# A minibinder against an anti-sigma factor antagonist

The surface this binder covers is largely helical, with nonpolar side chains and glycine bordered by polar and charged groups. It belongs to an anti-sigma factor antagonist from the Bacteroidota/Chlorobiota group. The 75-residue binder meets it through helix 1, helix 3 and the loop preceding helix 3.

Target sequence: MQIQTSEHDGVAVLSLAGDAMGGPDGSVLHEELRTLRASGQKDIVVDLEGVERMNSSGLGMLIGALTIVRNAGGDLRLANVHERVTQLLTVTKLLGVFSIHDSVADAAAAFSA

Starting binder: SDEEEAFEELVSELIRLFLEFEENGKKYSKKKMRREMREFERLFRKIIKFVDLPDEAKDAFYELYDEFRDIEREQ

In silico complex, binder last:
């Protein structure tokens, strides 16, 4: 899994690409979140457009990321969630845990609402 | 941190066990069901004790636990 960092209207965007199947991917995500927190960015969008498949380790990674961001006083929102990932969230009762949006722009705008 | 990684591993294992239960739970013997429920409870109790768990995630994990128990009781 690859992570690219960008910004949309002052909101940090973490764009994930590839399969979110666990392993060392969690450490890479944690390092990016630490960097963003150190720069004072508390409002995070995780863009999942490049993630078509996810397993239980990937969900553990997302829950961990939400926990880290919430503990820093911020929030984390998801954008561009593919149907397969939405089904996984639904079956595991985690759909309501995340704020899910149709686009990065919509997710970023939600922090201003 | 090692604590954050351990937490994610516990969550991953809980979800994996639930997904296996969703797919195969109707085929479990009573003995297998009891073993899987014990393991699920062990993971659940460790996760719920994590002080920094977001409320929405805590609620979701309680829902998973309740669903697992309801099916166990039907067997």
């Amino acid at each position: 899994m690859q992570i690219q960092t960008s910004e949309h209207d002052g909101v940090a965007v973490l764009s994930l690409a590839g399969d979110a199947m666990g392993g060392p991917d969690g450490s890479v995500l944690h390092e990016e979140l630490r960097t963003l927190r150190a720069s004072g960015q508390k409002d995070i969008v995780v863009d999942l457009e490049g993630v078509e498949r996810m397993n239980s380790s990937g969900l553990g990674m997302l829950i961990g990321a939400l926990t880290i961001v919430r503990n820093a006083g911020g929030d984390l929102r998801l954008a561009n969630v593919h149907e397969r990932v939405t089904q996984l969230l639904t079956v595991t009762k985690l759909l309501g845990v995340f704020s899910i949006h149709d686009s990065v722009a919509d997710a970023a705008a939600a922090f201003s609402a | 941190s090692d604590e954050e990684e351990a937490f994610e591993e516990l969550v991953s294992e809980l979800i994996r066990l639930f997904l296996e239960f969703e797919e195969n739970g109707k085929k479990y013997s009573k003995k297998k069901m009891r073993r899987e429920m014990r393991e699920f409870e062990r993971l659940f109790r460790k996760i719920i004790k994590f002080v920094d768990l977001p409320d929405e995630a805590k609620d979701a994990f309680y829902e998973l636990y309740d669903e697992f128990r309801d099916i166990e009781r039907e067997q």

Every structure and binding outcome here is computed, with nothing measured. Each candidate is built from and compared with the current lead, initially the starting binder, and its substitutions carry forward only if it becomes the lead. Residues are the binder's unless marked as the target's.

## The loop and both contact helices

Candidate 1. Asp52 hydrogen-bonds to target Asn71, Pro54 rests on target Leu66 and Thr67, Ala57 grazes target Ile63, and Leu64 lies against target Thr92 and Lys93. Are Asp52Asn, Pro54Leu, Ala57Val and Leu64Arg predicted to strengthen or weaken binding?

Result: Predicted to weaken it greatly. Asn52 loses the hydrogen bond and Arg64 brings positive charge near target Lys93, either of which could contribute.

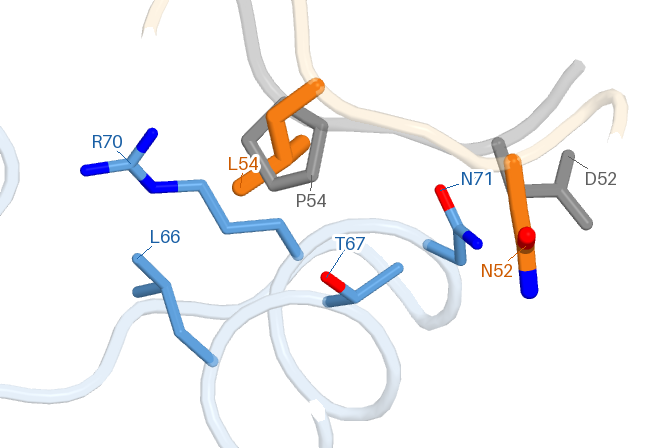
Pro54Leu and Asp52Asn beside target Leu66, Thr67, Arg70 and Asn71, with old side chains gray, new ones orange and target residues blue. Dashes in these pictures mark polar contacts in a single prediction; a bond that most other predictions lack is treated as absent in the text.

Candidate 2. Glu4 touches target Ile68, Val11 covers target Gly60 and Ile63, and Ile15 meets target Ser56, Leu59 and Thr92. Do Glu4Pro, Val11Ala, Ile15Ala and Ala57Glu raise, lower or preserve predicted binding?

Result: They lower it sharply, leaving no reliable pose. The alanines probably remove nonpolar packing, and proline may disturb helix 1.

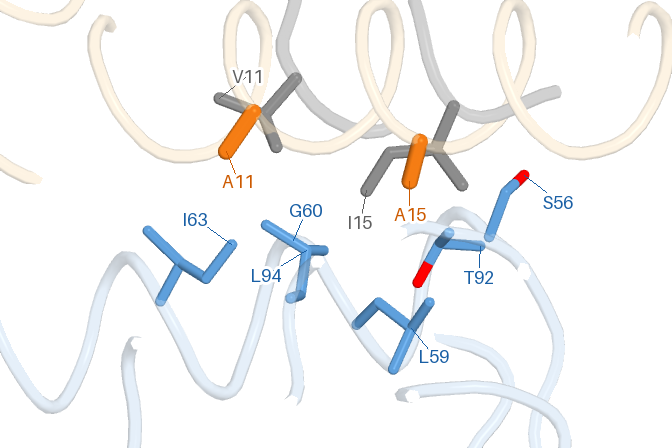
Ile15Ala and Val11Ala near target Leu59, Gly60, Ile63 and Thr92.

Candidate 3. Glu4 contacts target Ile68, and Glu63 target Lys93. True or false: would Glu4Leu with Glu63Val cost predicted binding?

Result: False; it is retained. Both contacts survive and Leu4 adds target His30, suggesting that neither charge is essential.

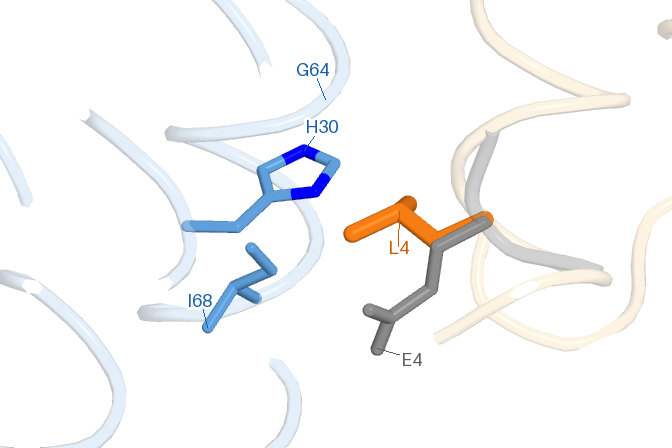
Glu4Leu near target His30, Gly64 and Ile68.

## Around target Lys93

Candidate 4. Asp52 bonds to target Asn71, while Leu64 sits on target Thr92 and Lys93. Is the Asp52Asn, Leu64Arg variant predicted to bind more or less strongly?

Result: Much less strongly. Asn52 keeps its hydrogen bond, whereas Arg64 leaves target Thr92 and sits near target Lys93. Charge repulsion is the likelier cause, though the substitutions are not separated.

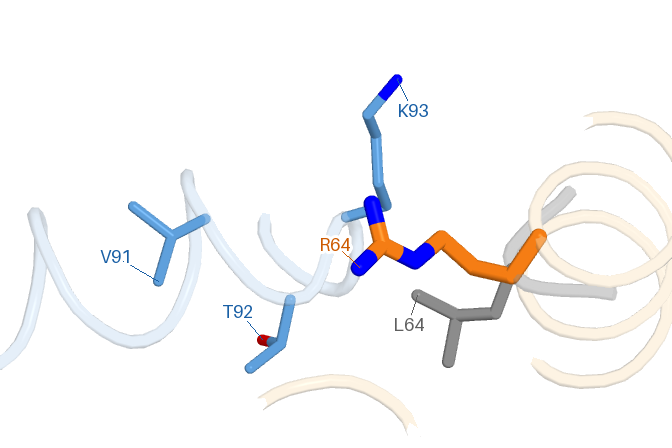
Leu64Arg beside target Val91, Thr92 and Lys93.

Candidate 5. Glu63 touches target Lys93, and Glu67 forms a salt bridge with it. Do Glu63Met and Glu67Asp raise, lower or preserve predicted binding?

Result: They preserve it. Met63 still touches the lysine and Asp67 keeps the bridge, so a shorter acid apparently suffices.

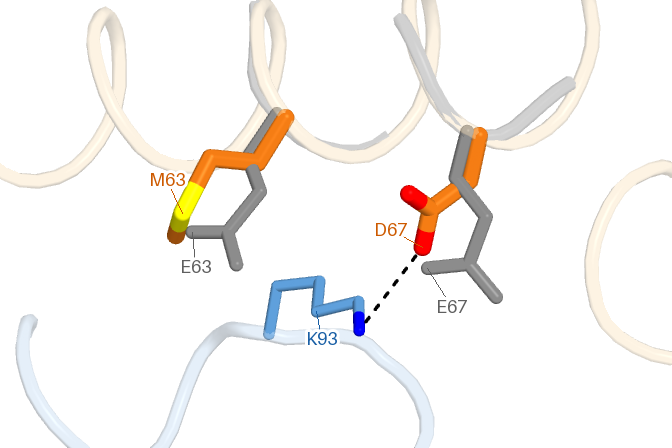
Glu63Met and Glu67Asp around target Lys93.

## Along helix 1

Candidate 6. Phe7 leans on target Ile63, while Tyr62 has no stable target contact. True or false: would Phe7Leu with Tyr62Lys cost predicted binding?

Result: False; it gains, and this becomes the current lead. Leu7 meets target Thr67, Glu8 reaches target Met61, and Phe61 reaches target Leu94. The smaller leucine may let the helices settle closer, although Lys62 could contribute indirectly.

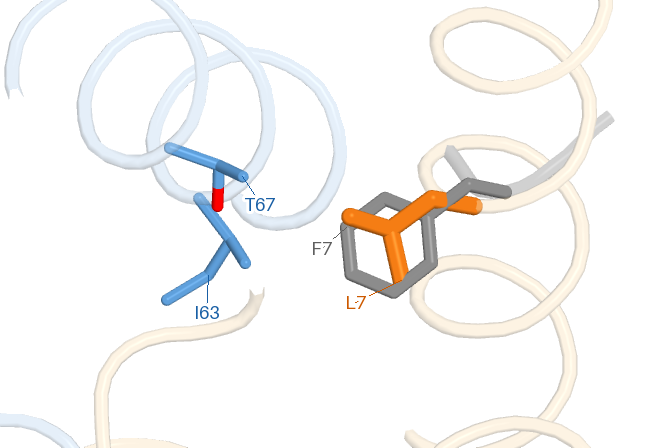
Phe7Leu near target Ile63 and Thr67.

Candidate 7. Ser12 hydrogen-bonds to target Ser56 and Ser57, and Phe61 contacts target Leu94. Are Ser12Lys and Phe61Trp predicted to strengthen or weaken binding?

Result: Predicted to weaken it severely, with no dependable pose. Both replacements are larger and may crowd the interface.

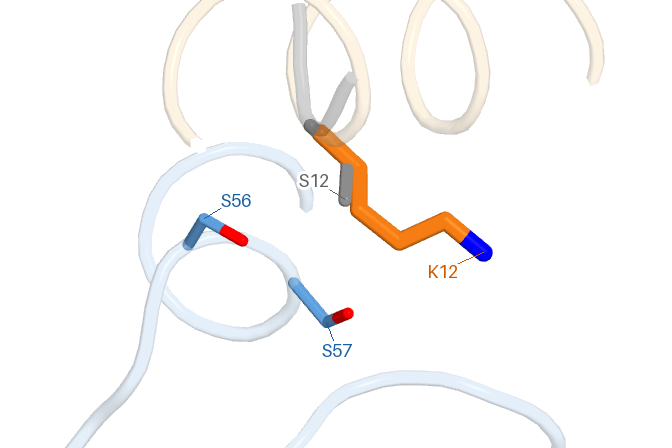
Ser12Lys beside target Ser56 and Ser57.

Candidate 8. Glu8 bonds to target His30 and Ser12 to target Ser56 and Ser57; Ser1 and Ala57 only brush the target. Do Ser1Tyr, Glu8Gln, Ser12Gly and Ala57Ser raise, lower or preserve predicted binding?

Result: They lower it greatly, and the pose is uncertain. Glycine lacks the hydroxyl and favors helices poorly, a plausible part of the loss.

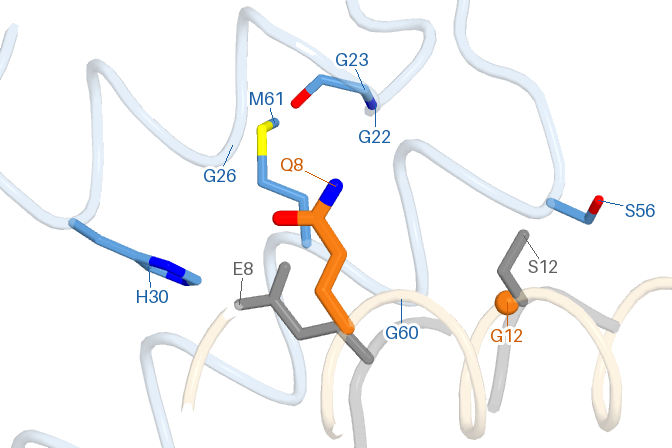
Glu8Gln and Ser12Gly near target His30, Ser56, Gly60 and Met61.

Candidate 9. Ile15 touches target Ser56 and Leu59, Glu56 forms a salt bridge with target Arg70, and Ser1 and Glu63 make glancing contacts. True or false: would Ser1Gln, Ile15Phe, Glu56Gln and Glu63Gln cost predicted binding?

Result: True, much is lost. Phe15 reaches target Thr92 and Leu94, but Phe61 leaves that leucine and the bridge disappears. Ring bulk or lost charge could be responsible.

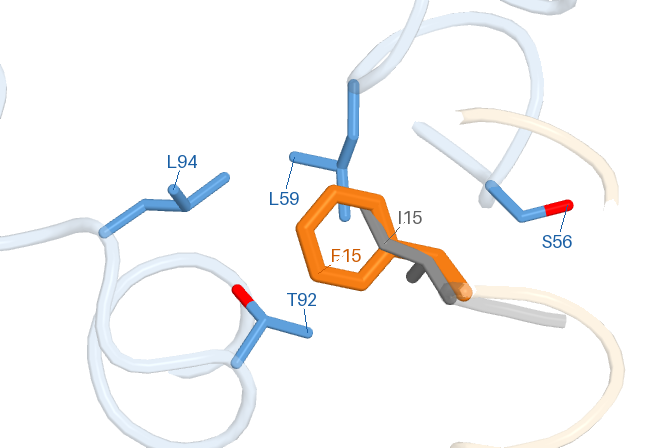
Ile15Phe among target Ser56, Leu59, Thr92 and Leu94.

Candidate 10. Ile15 meets target Ser56 and Leu59, Leu19 covers target Leu88 and Thr92, Ala57 grazes target Ile63, and Ala60 touches target Lys93. Are Ile15Tyr, Leu19Lys, Ala57Val and Ala60Val predicted to strengthen or weaken binding?

Result: Predicted to weaken it greatly. Lys19 makes no lasting contact, Tyr15 shifts onto target Leu88 and Thr92, and Glu8 and Ser12 lose hydrogen bonds. Added bulk may displace helix 1.

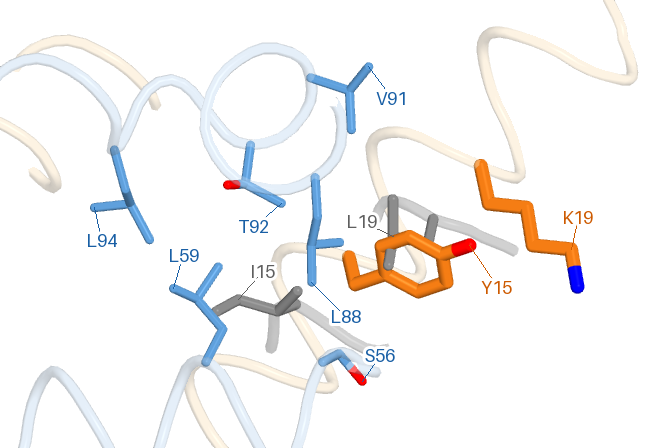
Ile15Tyr and Leu19Lys near target Leu59, Leu88 and Thr92.

Candidate 11. Glu8 bonds to target His30, and Ser12 to target Ser56 and Ser57. Do Glu8Gln and Ser12Gln raise, lower or preserve predicted binding?

Result: They lower it. Bonds to target His30 and Ser57 remain, but the backbone bonds to both target serines go. Glutamine is probably too long for position 12, though Glu8's charge may also matter.

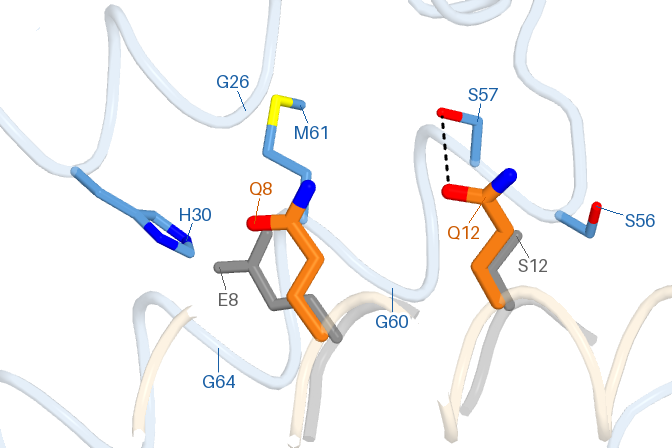
Glu8Gln and Ser12Gln near target His30, Ser56 and Ser57.

Candidate 12. Ile15 contacts target Ser56 and Leu59; Met37, Val51 and Lys58 have no stable target contact. True or false: would Ile15Leu, Met37Leu, Val51Pro and Lys58Arg cost predicted binding?

Result: False; it gains, and this becomes the current lead. Leu15 nestles against target Leu59, Thr92 and Leu94. Its shape may suit this largely nonpolar patch, although the other substitutions could help through the fold.

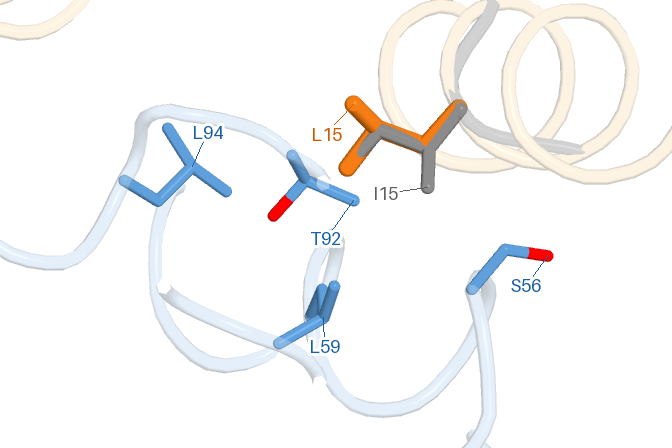
Ile15Leu among target Ser56, Leu59, Thr92 and Leu94.

## The loop and the wider interface

Candidate 13. Phe18 skims target Val91, and Pro54 rests on target Leu66 and Thr67. Are Phe18Met and Pro54Thr predicted to strengthen or weaken binding?

Result: Predicted to weaken it greatly. Met18 remains marginal, while Thr54 trades both partners for target Arg70. Proline's rigid ring may hold the loop in place.

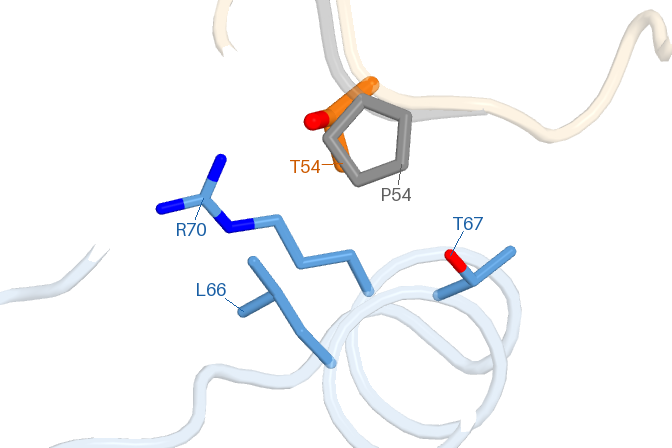
Pro54Thr near target Leu66, Thr67 and Arg70.

Candidate 14. Pro54 sits on target Leu66 and Thr67, while Glu67 pairs with target Lys93. Do Pro54Val and Glu67Arg raise, lower or preserve predicted binding?

Result: They lower it. Val54 exchanges target Thr67 for Arg70, and Arg67 has no steady partner. Both lost rigidity and the missing salt bridge are plausible causes.

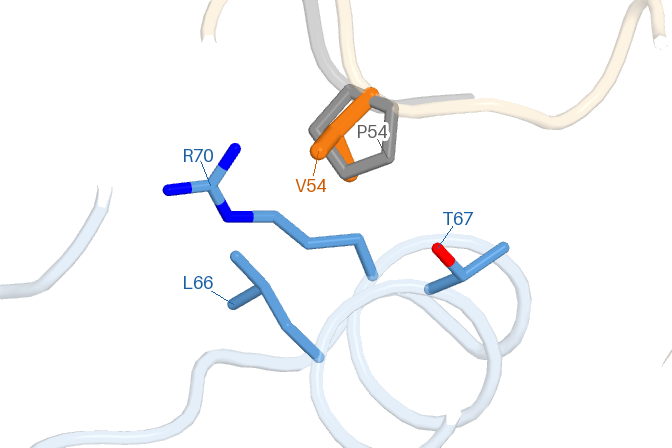
Pro54Val near target Leu66, Thr67 and Arg70.

Candidate 15. Glu8 bonds to target His30 and Met61, Leu15 fills its patch, Ala57 grazes target Ile63, and Glu67 pairs with target Lys93. True or false: would Glu8Arg, Leu15Tyr, Ala57Leu and Glu67Asn cost predicted binding?

Result: True, much is lost. The larger side chains touch more of the target, but position 8's hydrogen bonds and position 67's bridge vanish. Extra contact apparently cannot compensate.

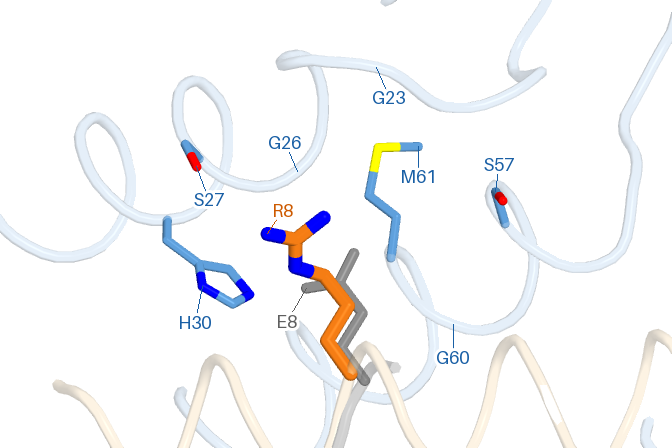
Glu8Arg near target Gly26, His30, Gly60 and Met61.

Candidate 16. Leu15 and Leu64 both touch target Thr92, Pro54 covers target Leu66 and Thr67, and Glu22 skims target Val91. Are Leu15Gln, Glu22Arg, Pro54Gly and Leu64Asp predicted to strengthen or weaken binding?

Result: Predicted to weaken it severely, without a trustworthy pose. Polar replacements for the leucines and a looser loop probably undermine packing.

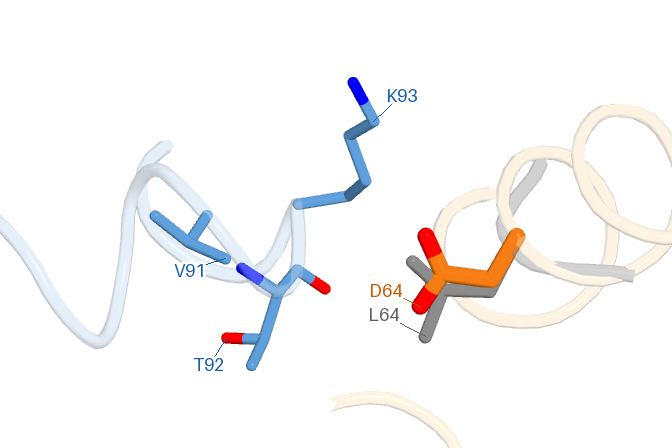
Leu64Asp, laid onto the earlier design's pose, near target Val91, Thr92 and Lys93.

Candidate 17. Glu4 now pairs with target Arg34, Lys46 has no steady contact, Asp52 bonds to target Asn71, and Leu64 meets target Thr92 and Lys93. Do Glu4Asp, Lys46Ala, Asp52Asn and Leu64Arg raise, lower or preserve predicted binding?

Result: They lower it sharply. Asp4 loses the salt bridge, Asn52 keeps its bond, and Arg64 again sits near target Lys93, consistent with repulsion.

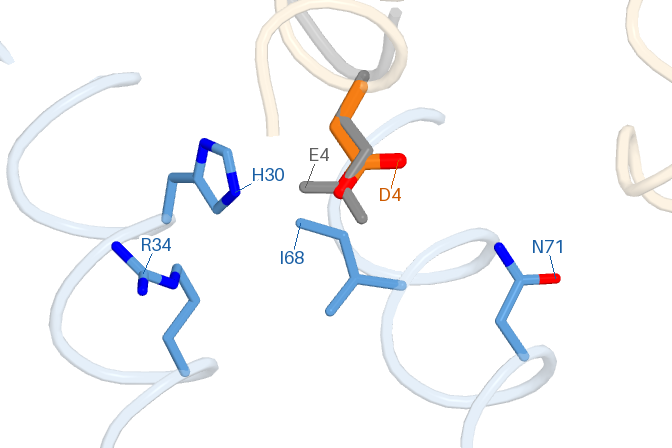
Glu4Asp near target His30, Arg34 and Ile68.

## The ends and middle of helix 1

Candidate 18. Glu5 brushes target Ser27 and His30, and Glu22 target Val91. True or false: would Glu5Leu with Glu22Asp cost predicted binding?

Result: False; it is retained. Leu5 settles on target His30 and Asp22 stays marginal, suggesting tolerant edge positions.

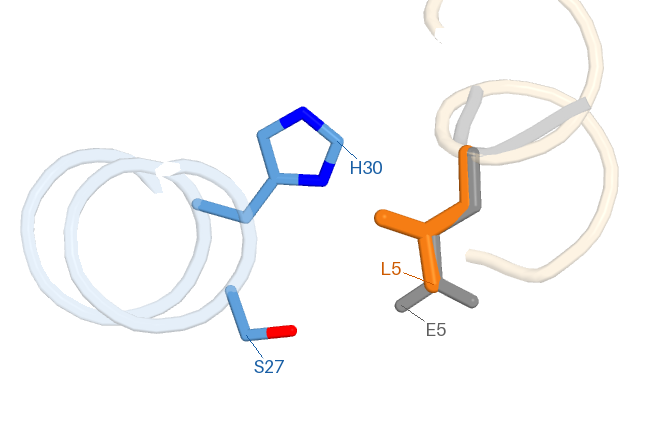
Glu5Leu beside target Ser27 and His30.

Candidate 19. Leu7 touches target Thr67, and Val11 covers target Gly60 and Ile63. Are Leu7Arg and Val11Ile predicted to strengthen or weaken binding?

Result: Neither; predicted binding stays about the same. Arg7 loses contact, Ile11 keeps target Ile63, and Glu5 gains a hydrogen bond to target Ser27. Gains may offset losses.

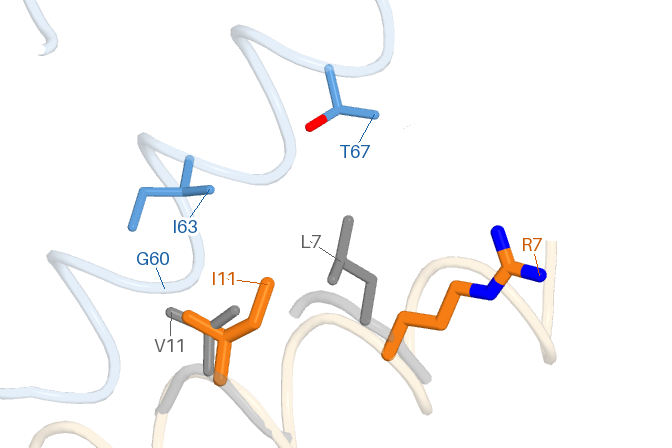
Val11Ile and Leu7Arg near target Gly60, Ile63 and Thr67.

## What this target wants

Candidate 12 is the best design overall, with a confidently modelled interface and better predicted binding than the start. It carries Phe7Leu, Ile15Leu, Met37Leu, Val51Pro, Lys58Arg and Tyr62Lys.

Final binder: SDEEEALEELVSELLRLFLEFEENGKKYSKKKMRRELREFERLFRKIIKFPDLPDEARDAFKELYDEFRDIEREQ

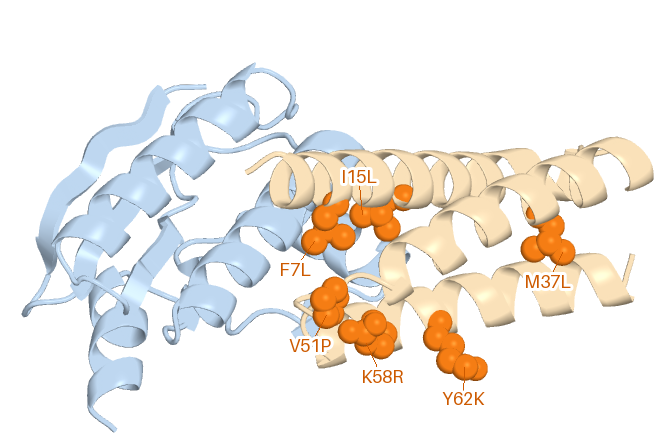
The final complex, with the target pale blue, the binder pale orange and side chains that differ from the start as orange spheres.

Because substitutions come in groups, individual preferences are inferences. The predictions favor aliphatic side chains at the center: valine or isoleucine at 11 against target Ile63, Leu15 against target Leu59 and Leu94, and Leu19 and Leu64 around target Thr92. Pro54 suits target Leu66 and Thr67.

Around these, they favor a small Ser12 bonding to target Ser56 and Ser57, Glu8 facing target His30, Glu56 facing target Arg70, and an acid at 67 for target Lys93. Positions 4, 5, 7 and 63 accept some variety.

The predictions argue against aromatic, polar or tiny side chains at 15, replacing Ser12 or Pro54, and placing positive charge beside target Lys93.